Edits to a minibinder against molybdenum cofactor guanylyltransferase

The target is molybdenum cofactor guanylyltransferase from Hyphobacterium sp.

Target sequence: MTRVADTRPVAGVVLAGGQSRRMGSDKAQLTFDGRRLLDIATDLLHDAGCGAVFISGRDGLPNAIPDSKNRRGPAHAILDCLNALEDRFEGVLFLPVDMPLLRAADLSSLLNAEPGTGCAWAGHPLPVFIPRGLPVPGREHIHSVKSLLAALPIRWLPLESTQSGRFANLNTQADVTAARNLR

Starting binder sequence: MRFGVDFENPEDRRQFEYYYRIALDLLEYRLRVDPGMTAAEYRRALRAYEEQAVAEFRHWRRRRRR

The two are predicted to dock like this:
């Protein structure tokens, strides 16, 4: 079967910014089974069907999307990435670096939304898929990921009972070690 | 082969060119958000985005039959 290479793929973005880098703890450098959380997230986005994967919040890496100087938190990181990527991709799937327990199906399910509609799991504003061309509100009106998504056409998928633990945010090496025992 | 890409294979060439155009777009975006970027920083960013284009191309190719 011939892949149509000029069809726009979905981009994946690992959200890896925030205060942890400057405060002596860096979640992206935590390891799980000998793999950095950043690498786990990158592979997960590729496995979910993203045609290219980028990183927000790690300026200097080969696949980094630069932060704007007026960036304020993950919602503004999302806006910056949409601005940088929208022309080349059908949409962007955003994954926080600190959710290593998610599976590819938890992400690929978000890519099956109706045209023109983003997709997230009920109760979890991240991970989220945002398709190309949505009328994104101005930065001055957006203060959280939840408020950003409230301004967009988002389908909220019903959370399966077996999924809920996979959305755990892991913040320390101890958290990661404890989570290994649950996998 | 330049970048490790066989440019005589039209599918590979087209796909790598797509990733390379993304790299150039990101470089232009970086200039917009940091207009004071030095020439050394620009060259470093270009090399990094080129490495990314190669990496994404190699990932794409591994998933497909030749």
């Amino acid at each position: 079967m011939t892949r149509v290479a000029d069809t726009r793929p979905v981009a994946g973005v690992v959200l890896a910014g925030g205060q942890s880098r400057r405060m002596g703890s860096d979640k992206a450098q935590l390891t799980f089974d000998g793999r950095r959380l950043l690498d786990i997230a990158t592979d997960l986005l590729h496995d979910a069907g993203c045609g290219a994967v980028f990183i927000s919040g790690r300026d200097g890496l080969p696949n980094a999307i630069p932060d704007s100087k007026n960036r304020r938190g993950p919602a503004h990181a999302i806006l910056d990435c949409l601005n940088a990527l929208e022309d080349r991709f059908e949409g962007v799937l955003f994954l926080p670096v600190d959710m290593p327990l998610l599976r590819a199906a938890d992400l690929s399910s978000l890519l099956n939304a109706e045209p023109g509609t983003g997709c997230a799991w009920a109760g979890h504003p991240l991970p989220v898929f945002i398709p190309r061309g949505l009328p994104v509100p101005g930065r001055e009106h957006i203060h959280s990921v939840k408020s950003l998504l409230a301004a967009l056409p988002i389908r909220w998928l019903p959370l399966e009972s077996t999924q809920s633990g996979r959305f755990a945010n892991l913040n320390t090496q101890a958290d990661v070690t404890a989570a290994r025992n649950l996998r | 082969m330049r970048f490790g890409v066989d440019f005589e294979n039209p599918e590979d060439r087209r796909q790598f060119e797509y990733y390379y155009r993304i790299a150039l777009d990101l470089l232009e975006y970086r200039l917009r958000v940091d207009p004071g970027m030095t020439a050394a920083e620009y060259r470093r960013a270009l090399r990094a985005y080129e490495e990314q284009a190669v990496a994404e191309f190699r990932h794409w190719r591994r998933r497909r039959r030749r």

Every structure described here, and every gain, loss or tie, is a computational estimate rather than a measurement.

The first design changes leucine 26 to isoleucine in the binder's first helix, and under this edit the interface is predicted to weaken. Leu26 rests against the target's Phe54. Isoleucine keeps that contact and also reaches target Leu85, but the salt bridge from binder Arg30 to target Asp59 is lost. Branching so close to the backbone may shift how the helix sits. The starting sequence remains the incumbent, the best design so far and the base for further edits.

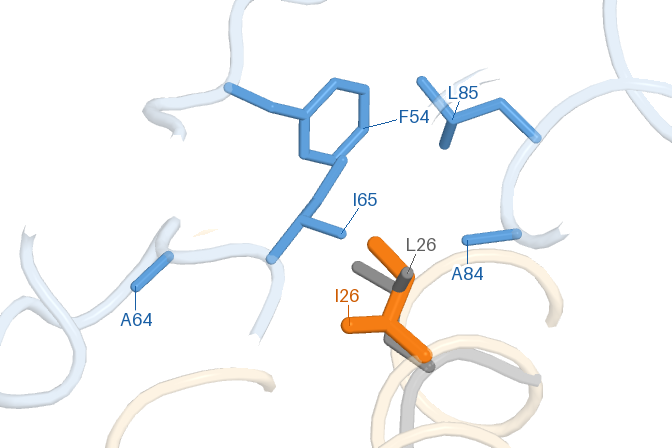
Leucine 26 to isoleucine, with the old side chain in gray, the new one in orange and target residues including Phe54 and Leu85 in blue. These views use one predicted model apiece and draw its polar contacts as dashes; the text goes by what most predictions agree on, which may be fewer bonds.

With leucine 26 to lysine in place, the modelled binder engages the target far worse than the incumbent does. No reliable pose emerges, so there are no new contacts to read. Presumably a charged amine is costly to bury where leucine met the ring of target Phe54. Leu26 stays.

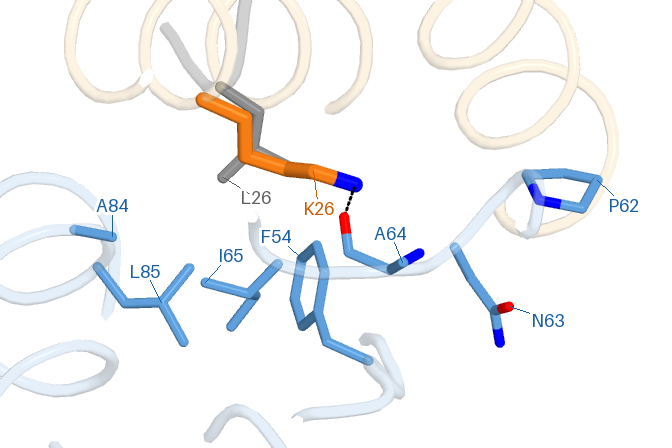
Leucine 26 to lysine, with target Phe54, Ile65 and Leu85.

Glutamine 52 to histidine, in the second helix, likely makes a far better binder than the incumbent. The glutamine hydrogen-bonds to the backbone of target Val53 and lies against Asn63. Histidine preserves both interactions and adds packing against the target's Phe54 and Pro62. The gain plausibly comes from a ring that offers a flat surface while still supplying a polar nitrogen. This design becomes the incumbent.

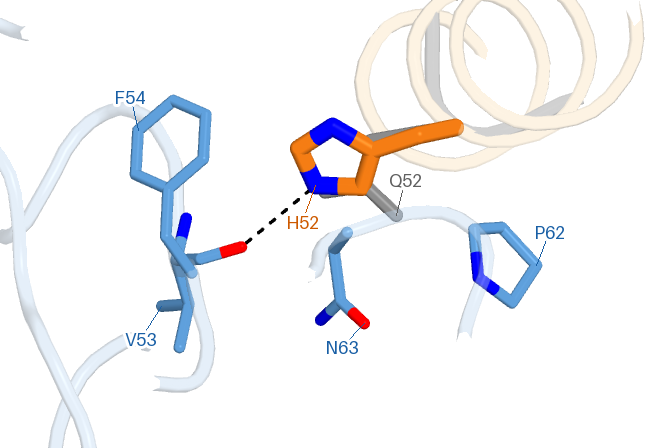
Glutamine 52 to histidine, with target Val53, Phe54, Pro62 and Asn63.

Under the next edit, histidine 52 to phenylalanine, the interface is expected to become much weaker. The new ring still touches the target's Phe54, Pro62 and Asn63, but it cannot hydrogen-bond to the Val53 backbone. Packing alone seems insufficient here, perhaps because it leaves a polar group on the target strand without a partner. His52 is retained.

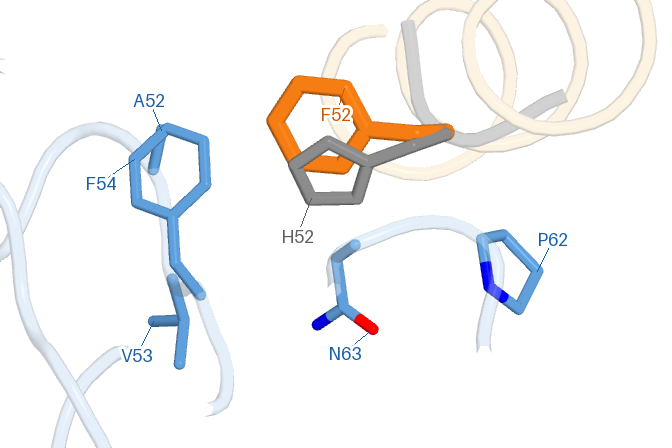
Histidine 52 to phenylalanine, with target Val53, Phe54, Pro62 and Asn63.

With glutamate 56 to aspartate, one turn along the same helix, predicted engagement falls far below the incumbent's. Glu56 hydrogen-bonds to target His46 and the Val53 backbone while leaning on target Ala52. Aspartate keeps only the Ala52 contact. The charge is unchanged, so I read this as a matter of reach, with the side chain one methylene too short. The edit is dropped.

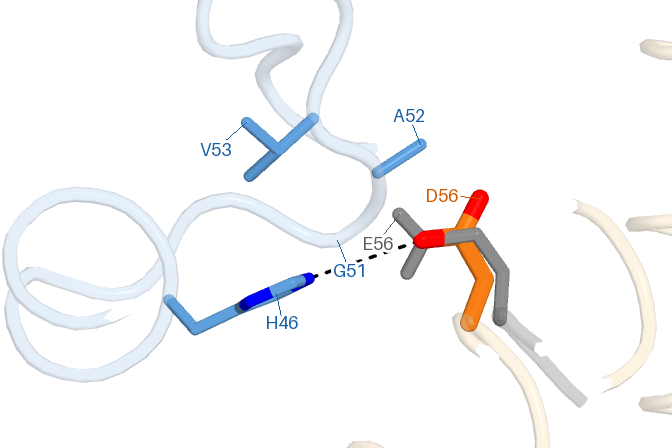
Glutamate 56 to aspartate, with target His46, Ala52 and Val53.

Isoleucine 22 to phenylalanine, in the first helix, likely gives a much poorer binder than the incumbent. Ile22 nestles among the target's Phe54, Arg88 and Phe89. Phenylalanine trades Phe54 for target Ala52, and binder Tyr18 loses its hydrogen bond to the Arg88 backbone. The ring is probably too bulky to fit without disturbing its neighbours, and Ile22 stays.

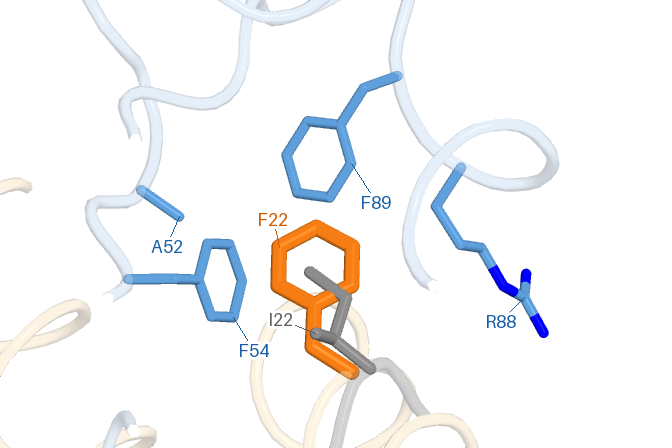
Isoleucine 22 to phenylalanine, with target Ala52, Phe54, Arg88 and Phe89.

Under histidine 52 to leucine, the computed interface becomes far weaker. Leucine still meets target Phe54 and Asn63, but gives up both Pro62 and the bond to the Val53 backbone. As with phenylalanine at this position, a purely hydrophobic side chain appears unable to make up for the polar contact. The incumbent stands.

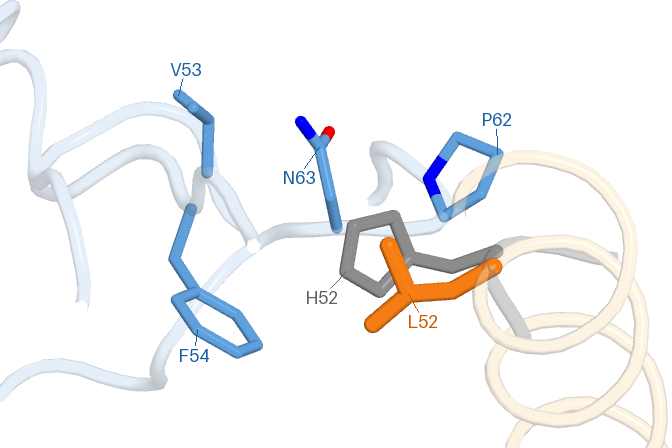
Histidine 52 to leucine, with target Val53, Phe54, Pro62 and Asn63.

With arginine 21 to tryptophan and histidine 52 to threonine both in place, the binder is predicted to engage the target far worse than the incumbent. In the first helix, tryptophan removes a positive charge close to target Arg88, keeps the packing there and adds target Met1. Threonine hydrogen-bonds to the target backbone at Pro62 and Asn63, but lets go of Val53 and Phe54. Bonds to that loop may be no substitute for a hold on the strand, although the effects of the two edits cannot be separated. Neither is kept.

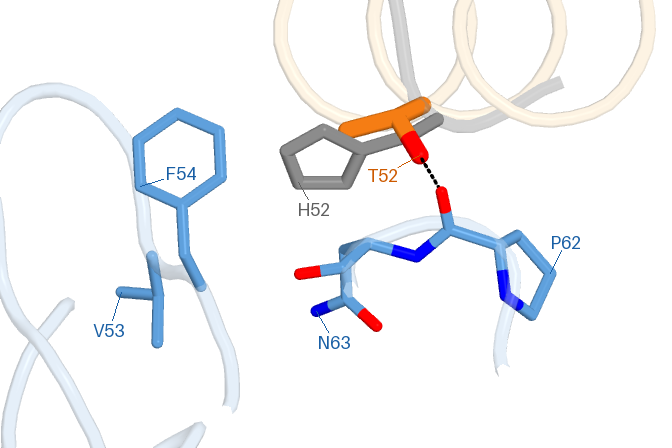
Histidine 52 to threonine, with target Val53, Phe54, Pro62 and Asn63.

Tyrosine 29 to histidine together with glutamate 56 to leucine likely yields a far poorer binder. In the incumbent, Tyr29 extends from the first helix across target Pro66, Asn83 and Ala84 and hydrogen-bonds to the Asp80 backbone. The edited binder cannot be placed with confidence. Histidine has less reach than tyrosine, and leucine cannot make the hydrogen bonds of Glu56, so either or both could be responsible. Both are discarded.

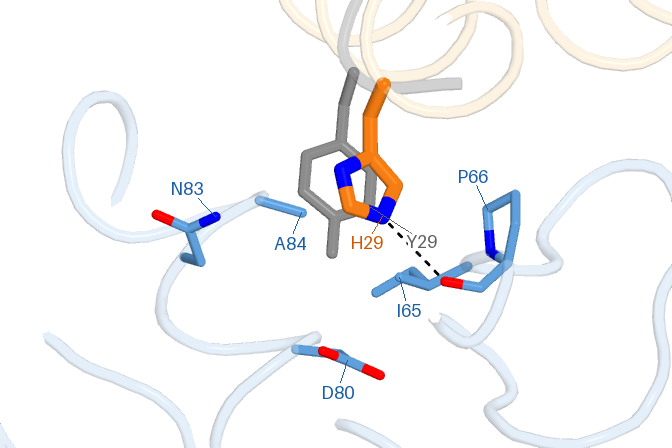
Tyrosine 29 to histidine, with target Pro66, Asp80, Asn83 and Ala84.

Under alanine 48 to glycine and histidine 59 to arginine, both in the second helix, the interface is predicted to become stronger. Binder His59 simply rests against target His46, whereas the longer arginine also hydrogen-bonds to it, and binder Glu56 now packs against it too. Meanwhile Gly48 only grazes target Pro62, where alanine had packed, and binder His52 loses its contact with that proline. A firmer hold on His46 may outweigh a looser one on Pro62, but neither edit can be credited alone. Both pass into the new incumbent.

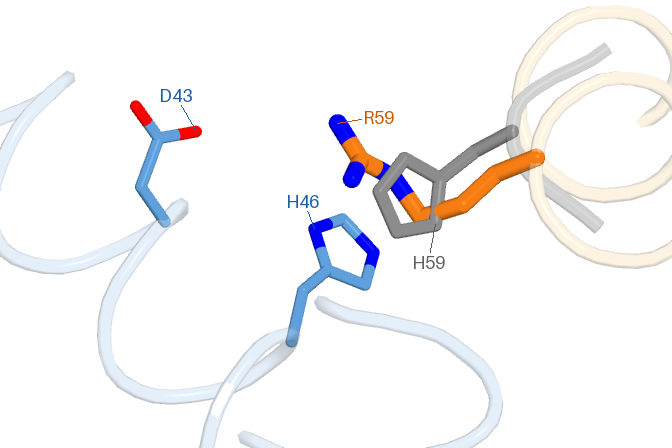
Histidine 59 to arginine, with target Asp43 and His46.

With glutamate 11 to arginine and tyrosine 18 to phenylalanine in the first helix, modelled engagement is about as good as the incumbent's. Position 11 makes no lasting contact with either charge. Phe18 keeps target Pro9 and picks up Phe89, but loses the tyrosine's packing and backbone hydrogen bond at Arg88. These changes may roughly cancel, and the incumbent is unchanged.

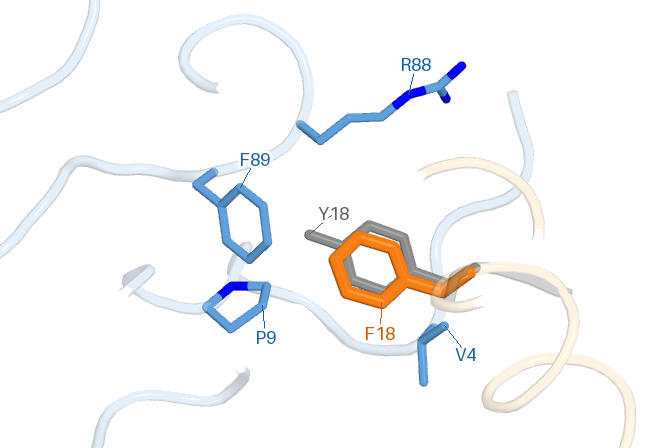
Tyrosine 18 to phenylalanine, with target Pro9, Arg88 and Phe89.

Leucine 26 to phenylalanine, paired with glutamate 56 to alanine, likely makes a much poorer binder than the incumbent. There is no dependable pose to inspect. The larger ring might crowd target Phe54, and alanine cannot reproduce the glutamate's bonds to target His46 and Val53. The aspartate result suggests that losing those bonds could be enough, so the cost of Phe26 itself is unknown. Neither edit goes forward.

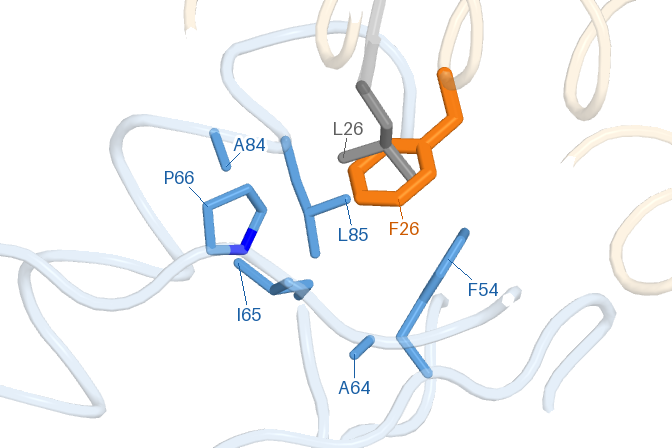
Leucine 26 to phenylalanine, with target Phe54, Ile65 and Leu85.

Under isoleucine 22 to valine and leucine 27 to phenylalanine, the interface is expected to become neither appreciably stronger nor weaker. Valine touches target Phe54, Arg88 and Phe89 just as isoleucine does, while position 27, also in the first helix, has no consistent partner before or after. The site around position 22 seems to accept a little less bulk more readily than a large ring. The incumbent holds.

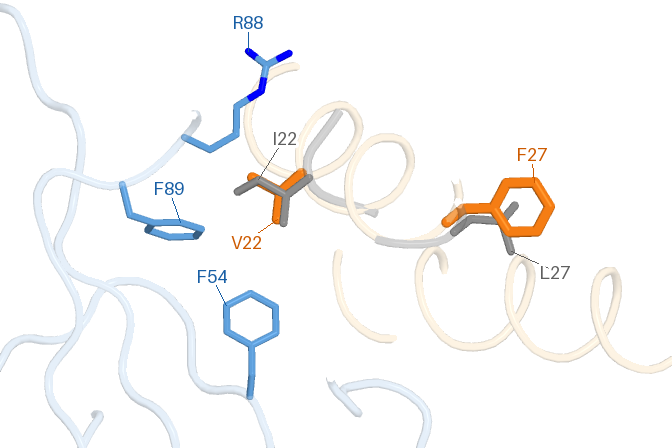
Isoleucine 22 to valine and leucine 27 to phenylalanine, with target Phe54, Arg88 and Phe89.

With arginine 21 to glycine and arginine 63 to lysine in place, the binder is predicted to engage the target about as well as the incumbent. Glycine removes both the like charge and the packing next to target Arg88, and its backbone hydrogen-bonds to that residue instead, possibly an even trade. Near the end of the second helix, Arg63 only brushes target His46 and Cys50, and lysine only His46. Neither edit is adopted.

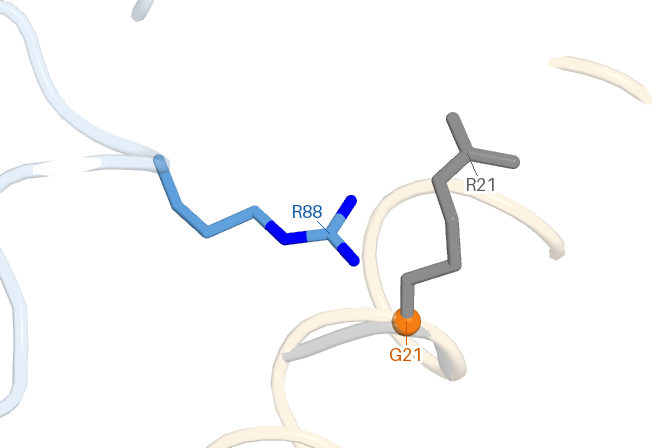
Arginine 21 to glycine, with target Arg88.

Tyrosine 49 to leucine with histidine 52 to aspartate likely produces a far poorer binder than the incumbent. No trustworthy pose is found, so the explanation rests on chemistry. Leucine lacks the hydroxyl needed to replace the hydrogen bond from Tyr49, in the second helix, to the backbone of target Ala64. Aspartate puts a short, charged group where histidine bonded to target Val53 and lay against Phe54 and Asn63. Either could matter, and both are dropped.

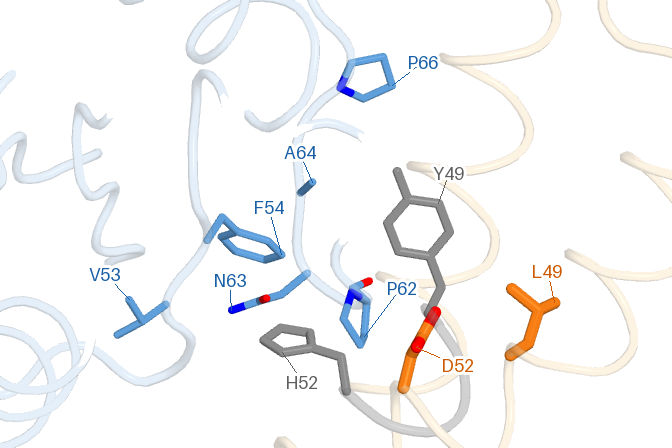
Histidine 52 to aspartate and tyrosine 49 to leucine, with target Val53, Phe54, Asn63 and Ala64.

The best design overall carries glutamine 52 to histidine, alanine 48 to glycine and histidine 59 to arginine. It is predicted to bind far better than the start, and its interface is modelled with confidence.

Final binder sequence: MRFGVDFENPEDRRQFEYYYRIALDLLEYRLRVDPGMTAAEYRRALRGYEEHAVAEFRRWRRRRRR

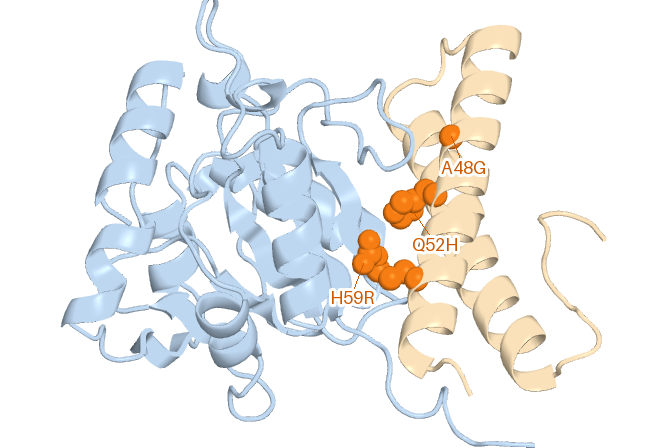
The whole final complex, with the target in pale blue, the binder in pale orange and the side chains that differ from the start as orange spheres.

The predictions favor a binder whose second helix makes well-placed hydrogen bonds to the target's Val53 backbone and nearby His46. Histidine is the best residue tried at binder position 52, apparently because it combines the Val53 bond with ring packing on Phe54, and position 56 seems to need the full reach of glutamate. Arg59 adds a bond to target His46, though its benefit is seen only alongside Gly48, and Tyr49 ties the helix to the target's Ala64 backbone.

On the first helix, they favor moderately sized aliphatic side chains against target Phe54: isoleucine or valine at 22 and leucine at 26. Around these, binder Asp25 pairs with target Arg88, and binder Tyr29, Arg30 and Val33 cover target Pro66, although none of these is tested alone. Binder positions 11, 18, 21, 27 and 63 appear to tolerate the edits tried. The predictions argue against a large ring at 22, lysine or isoleucine at 26, a purely hydrophobic residue at 52, and any edit at 52 or 56 that gives up its bond to the Val53 backbone.